The starting design is a 122-residue nanobody (VHH) modelled against a DUF7455 domain-containing protein from Actinomycetes. Every structure and outcome described here is a computed prediction, and none has been tested experimentally.

Target sequence: MTGTLTPTKPLTALDRCDRCGAQAYLRAILPSGGELLFCAHHGRQHAAALRARGAEIRDESARLIESPSVSRGR

Starting nanobody: QVQLQESGGGLVQAGGSLRLSCAVSGSSISLYFLDWYRQAPGKQRELVASLLVDDITDYADSVKGRFTITRDNAKNTVYLQMNSLKPEDTAVYYCHADRIRSYYYPDAPDYWGQGTQVTVSS

Predicted structure:
């Protein structure tokens, strides 16, 4: 368990997108206290709307682009 | 069986308004992400609006400020209010639902309505 000083722990390959089941790279913590997990695609799609409604966004998709030559399915 | 039935499409003049309905049977809409898509002839289907949870909505840039997605849990129905309609909004509109946390349901499909035609005359 690392990075536990935040309200959420880091995402792993076991964490799945709530819309499509692909690996999750974004966590949205809702004002209600619930959470949603998204793959990079659905996270990019919804992040702005979620932030506008007060959700806290933990975006870990930078892990994908820390190796710029890495190809991603889209 | 989950079924989605759209209604409310039709012909409307530019600048006009229309409200689409999507009645859902066979399951509670509270279990799903709910969307409206549209497809114009010769074009790819595109996402128009999403209802993620309760009051959180997301819209395509082309419809922001003009379209509003809502739901009525008691009627198990999703709506799309379309205002200030333009000819480029002409399309078949589809209601769509996919299960929240779909990974628990590996065989669960997306659910689609059969579509309702919206035609905006200039």
């Amino acid at each position: 368990m690392t990075g536990t000083l935040t309200p959420t722990k880091p995402l792993t390959a076991l964490d799945r997108c709530d819309r499509c089941g692909a690996q999750a790279y974004l966590r949205a913590i809702l004002p209600s206290g619930g959470e949603l997990l998204f793959c990079a695609h659905h996270g990019r799609q919804h992040a702005a709307a979620l932030r506008a409604r007060g959700a806290e966004i933990r975006d870990e998709s930078a892990r994908l682009i820390e190796s710029p030559s890495v190809s991603r399915g889209r | 069986q989950v079924q989605l039935q759209e209604s409310g499409g039709g012909l409307v003049q530019a600048g006009g308004s229309l409200r689409l309905s999507c009645a859902v049977s066979g399951s509670s809409i509270s279990l799903y992400f709910l969307d409206w898509y549209r497809q114009a002839p010769g074009k790819q289907r595109e996402l128009v609006a999403s209802l993620l949870v309760d009051d959180i909505t997301d819209y395509a840039d082309s419809v922001k400020g003009r379209f509003t997605i809502t739901r009525d849990n008691a009627k198990n129905t999703v709506y799309l209010q379309m205002n200030s309609l333009k000819p480029e909004d002409t399309a078949v509109y589809y209601c769509h639902a996919d299960r929240i946390r779909s990974y628990y349901y590996p065989d669960a499909p997306d659910y689609w309505g059969q579509g309702t035609q919206v035609t905006v005359s200039s």

Residues are numbered sequentially along each chain, without an antibody numbering scheme. The nanobody spans two neighbouring target surfaces. At the loop from R16 to G21, binder D35 and D98 form salt bridges with target R19, binder F33 rests alongside, and binder R101 pairs backbones with target D18. Nearby, CDR2 covers strand residue L36 and helical residues H46, A49, L50 and R53 of the target. Each mutant is built on the best design so far, called the template.

## Mutant 1: F33R, S102P

Binder F33, in CDR1, lies against target D18, R19 and L36, while S102, in CDR3, skims the target loop. Predicted affinity decreases, and the template stays. No reliable binding pose emerges. An arginine next to target R19 may be repelled, although the proline could also distort CDR3.

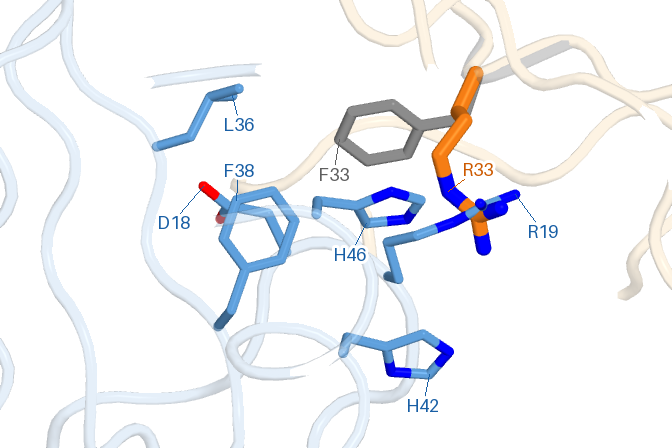
F33R is overlaid on the template's pose near target D18, R19 and L36, with the old side chain gray, the new one orange and target residues blue. Each close-up shows one of several predicted models, with close polar atoms joined by dashes; the text follows the consensus of the predictions, so the two can differ.

## Mutant 2: F33I, D98E, S102A

The same two positions change, together with binder D98, the CDR3 partner of target R19. The calculation disfavors this mutant and cannot place it with confidence. Losing the flat ring or lengthening the acid might spoil the fit around R19.

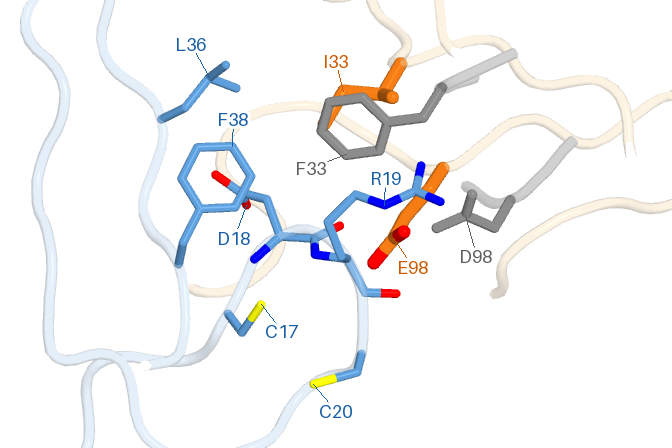
F33I and D98E are shown with target C17 to C20, L36 and F38.

## Mutant 3: F33G, D55S, I100L

Here F33 gives up its side chain entirely. Binder D55 and I100 only graze target R53 and D18, respectively. Computed binding goes down sharply, leaving the pose uncertain. The missing ring is the likeliest cause, since the other two residues make so little contact.

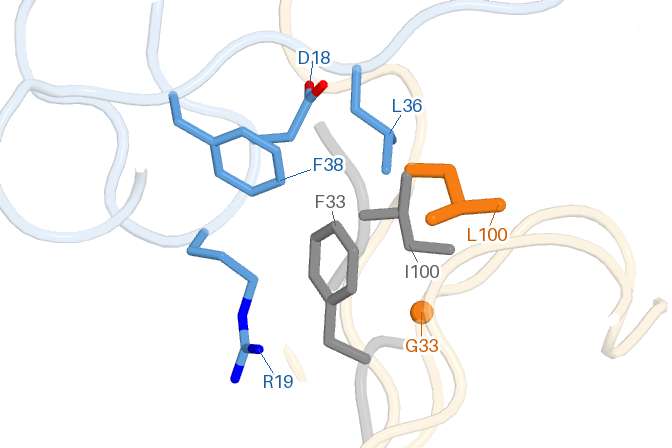
F33G and I100L appear beside target D18, R19, L36 and F38.

## Mutant 4: D98N, I100R

In CDR3, an amide replaces the acid that pairs with target R19, and an arginine replaces the isoleucine brushing target D18. Predicted affinity increases, and this mutant becomes the template.

Binder N98 rests against R19 and hydrogen-bonds to both its side chain and its backbone, while R100 hardly reaches D18. Elsewhere, binder R101 takes over from Y103 against target R16, and binder A108 meets target C20. Unlike aspartate, asparagine can donate as well as accept hydrogen bonds, which may suit this loop. Added positive charge near D18 could also help, so neither swap earns sole credit.

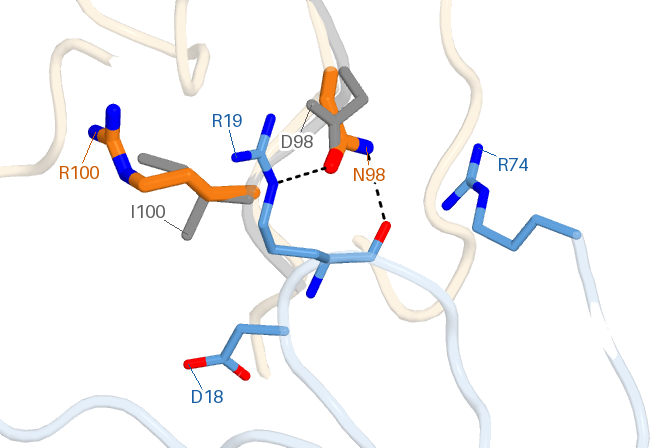
D98N and I100R are shown with target D18, R19 and R74.

## Mutant 5: F33Y, D107R, A108P

The binder ring lying on target D18, R19 and L36 gains a hydroxyl. In CDR3, D107 has no lasting target contact and A108 touches target C20. The mutant outperforms the template in silico, so all three swaps carry forward.

Y33 hydrogen-bonds to D18 and still lies against D18 and R19, though no longer L36. P108 keeps the C20 contact, and R107 finds no steady partner. The new hydrogen bond and a stiffer CDR3 are both plausible contributors.

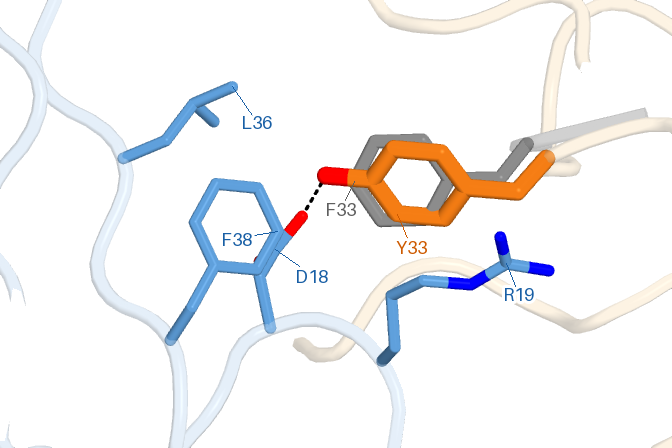
F33Y sits among target D18, R19, L36 and F38.

## Mutant 6: Y33D

A short acid replaces the binder tyrosine that contacts target D18 and R19. The swap is strongly disfavored by the calculation, and no dependable pose remains. Aspartate offers none of the ring's broad surface and brings negative charge toward D18, which probably outweighs any attraction to R19.

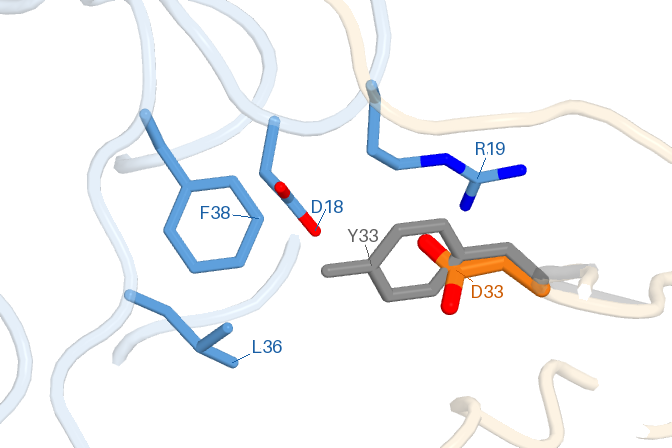
Y33D is overlaid on the template's pose beside target D18, R19, L36 and F38.

## Mutant 7: D35L, V53A

Binder D35, in CDR1, forms a salt bridge with target R19, and V53, in CDR2, nestles against target L30 and L36. Predicted affinity decreases steeply. The complex is too uncertain to inspect, but removing a charge pair and shrinking a hydrophobic contact could each be costly.

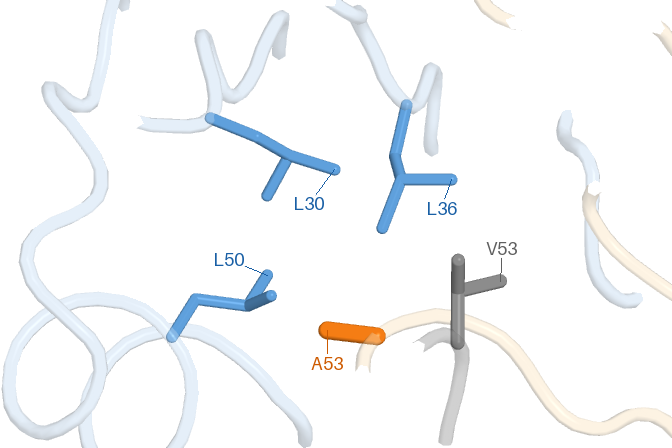
V53A is shown with target L30, L36 and L50.

## Mutant 8: D58Y, H96W

In CDR2, D58 hydrogen-bonds to target H46 and touches target A49. In CDR3, H96 just reaches target R19. This pair underperforms badly in silico, with no clear placement on the target. The larger aromatic side chains may crowd the interface.

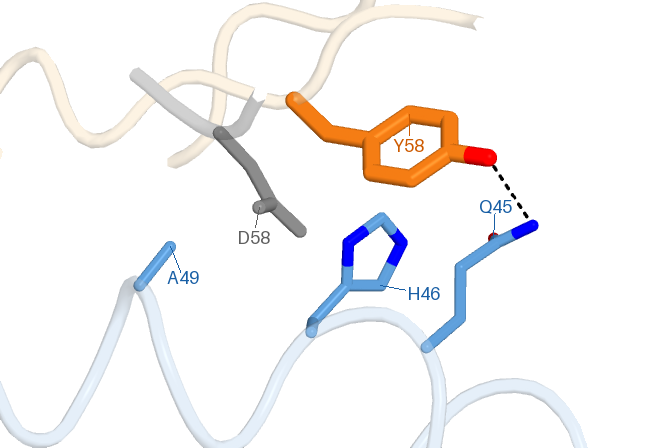
D58Y appears next to target Q45, H46 and A49.

## Mutant 9: D35P

This time the binder's salt-bridge partner for target R19 changes alone. Computed binding goes far down, and the pose is unresolved. As with D35L, loss of the acid is a likely reason, though proline may also disrupt the nanobody's own backbone hydrogen bonding.

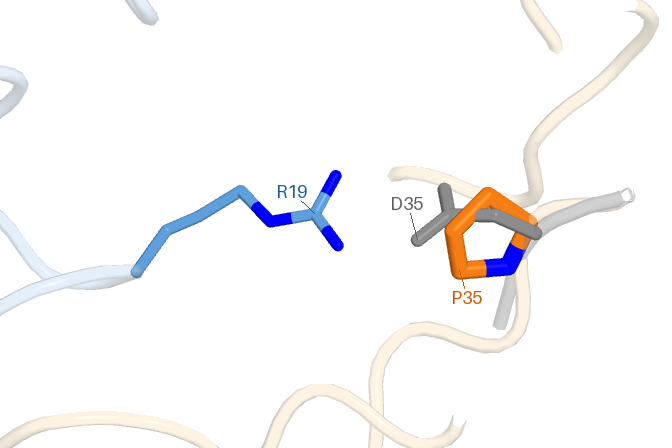
D35P is overlaid on the template's pose with target R19.

## Mutant 10: S50L, N98R

Binder S50, in CDR2, lightly touches target R19 and H46, while N98 hydrogen-bonds to R19. The calculation heavily disfavors the combination and gives no trustworthy pose. Arginine would put a bulky positive group beside R19, and leucine may need more room than serine leaves.

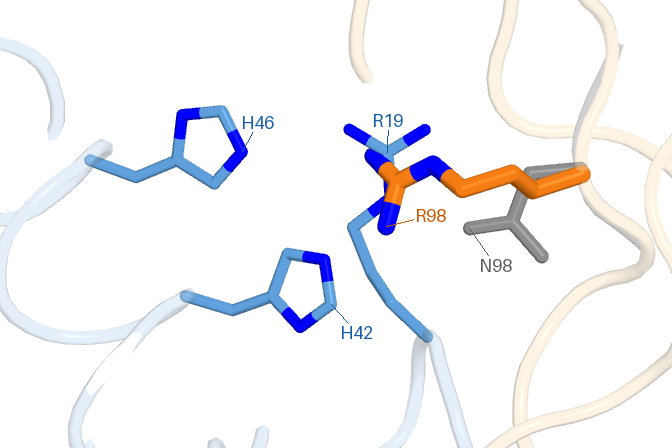
N98R is overlaid on the template's pose near target R19, H42 and H46.

## Mutant 11: P108L

Leucine replaces the CDR3 proline that rests on target C20. Predicted affinity decreases markedly. L108 makes no lasting target contact, and binder R101 also loses its packing against target R16 and D18. That spread suggests a compact residue at position 108, such as proline or the earlier alanine, helps seat the rest of CDR3.

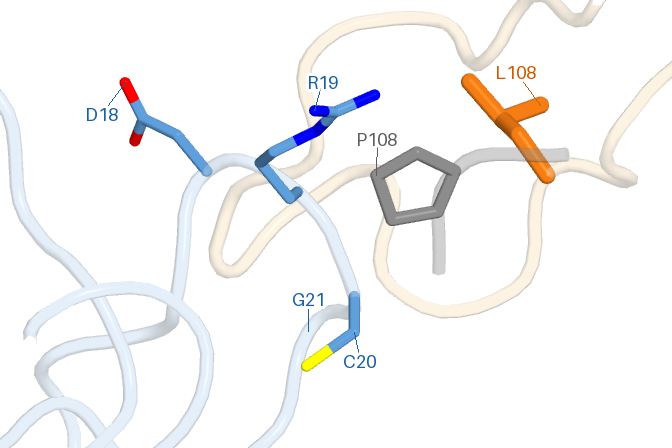
P108L is shown along target D18, R19, C20 and G21.

## Mutant 12: S50L, L52F

Two CDR2 side chains grow: S50, at the fringe of target R19 and H46, and L52, which presses against target H46 and L50. The mutant underperforms in silico by a wide margin and has no well-defined pose. Overpacking is a reasonable guess, but S50L is never tested alone, so its share is unknown.

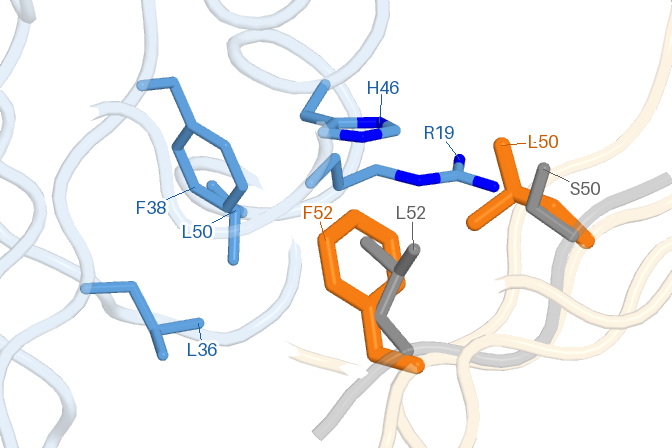
L52F and S50L appear with target R19, L36, F38, H46 and L50.

## Mutant 13: I56T

Binder I56, in CDR2, leans on target L50 and R53. Threonine keeps its branched shape but is smaller and more polar. Computed binding goes up, making this the new template.

T56 retains both contacts and adds target A49. Binder Y33 now reaches target F38, and binder D54 settles against target L30 and L36 while giving up a hydrogen bond to target S32. The smaller side chain may let CDR2 sit more snugly.

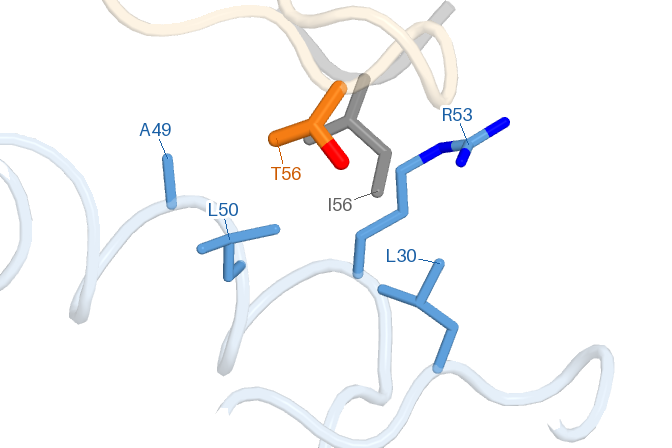
I56T is shown with target L30, A49, L50 and R53.

## Mutant 14: S50K, D54F, R101K

Binder S50 grazes target R19 and H46. D54 touches target L30 and L36 and has a backbone hydrogen bond with target R53. R101 lies along target R16 and D18, pairing backbones with the latter. Predicted affinity decreases greatly, and no convincing pose is found. A lysine near R19 could be repelled, or the phenylalanine may not fit.

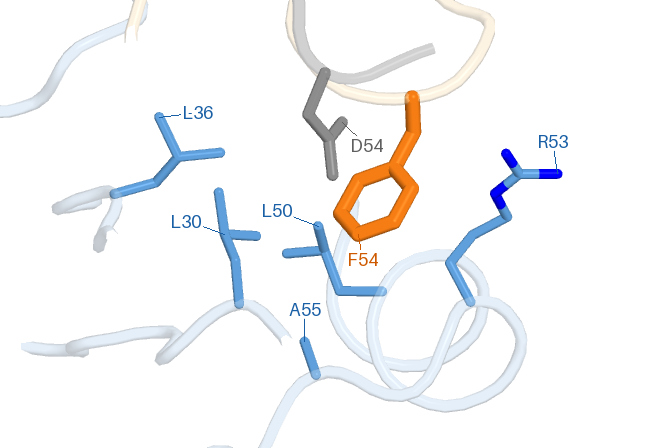
D54F appears among target L30, L36, L50, R53 and A55.

## Mutant 15: Y33L, D54E, D55T

Binder Y33 contacts target D18, R19 and F38, D54 sits by target L30, L36 and R53, and D55 brushes R53. These swaps are strongly disfavored by the calculation, with the binding geometry left unclear. Leucine lacks both ring and hydroxyl, consistent with an aromatic preference at position 33, although the CDR2 swaps may contribute.

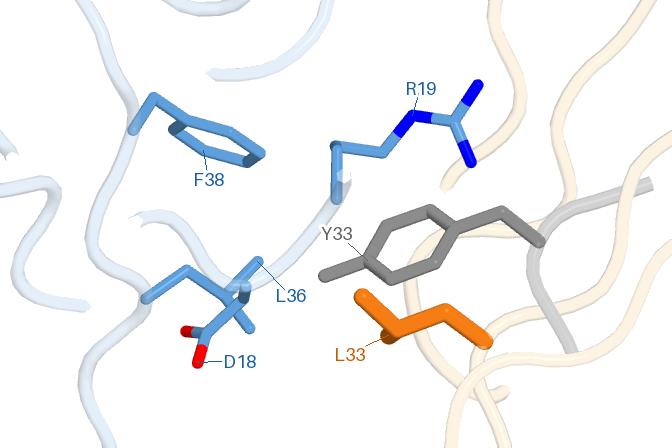
Y33L is shown beside target D18, R19, L36 and F38.

## Mutant 16: L52S, R100G, R107K

Binder L52 rests on target H46 and L50. In the current template, R100 forms a salt bridge with target D18, and R107 just reaches target C20. Computed binding goes down substantially, and the nanobody cannot be reliably placed. Losing hydrophobic contact and a charge pair probably matters more than the conservative lysine swap.

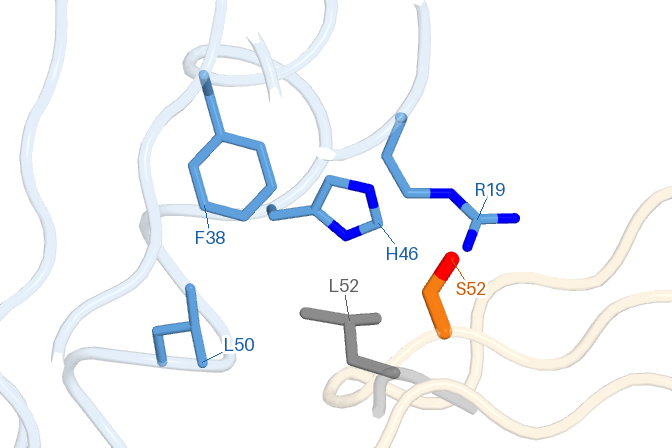
L52S appears with target R19, F38, H46 and L50.

## What this target wants from a binder

The best design is mutant 13, which carries F33Y, I56T, D98N, I100R, D107R and A108P. It far outperforms the starting nanobody in silico, and its interface is predicted with confidence.

Final sequence: QVQLQESGGGLVQAGGSLRLSCAVSGSSISLYYLDWYRQAPGKQRELVASLLVDDTTDYADSVKGRFTITRDNAKNTVYLQMNSLKPEDTAVYYCHANRRRSYYYPRPPDYWGQGTQVTVSS

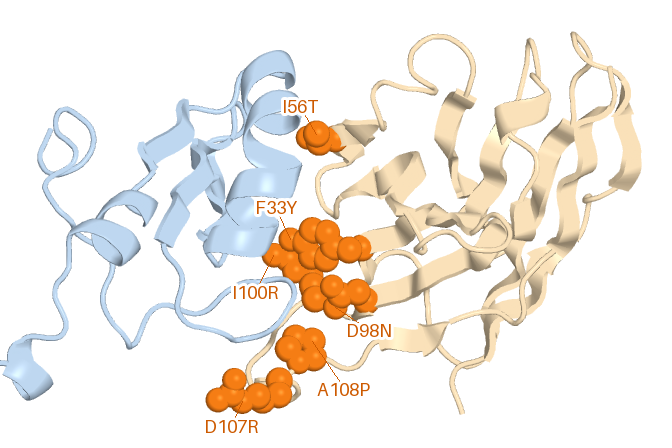
The whole final complex shows the target in pale blue, the binder in pale orange and the side chains that differ from the start as orange spheres.

At the target loop, the predictions favor surrounding D18 and R19 with complementary binder side chains. That means an aromatic ring at 33, with tyrosine adding a hydrogen bond, an acid at 35 and an amide at 98. Arginines at 100 and 101 engage target D18, and a compact proline at 108 rests on target C20. Against the target's strands and helices, the favored CDR2 has modest side chains: hydrophobic L52 and V53, with polar D54, T56 and D58.

The calculations argue against nonaromatic residues at binder position 33, losing the acid at 35, and leucine at 108. They also caution against extra bulk at 50, 52, 54, 58 or 96, positive charge at 50 or 98 beside target R19, and trimming L52 or V53. Those last cautions are less certain because they rest on combined swaps.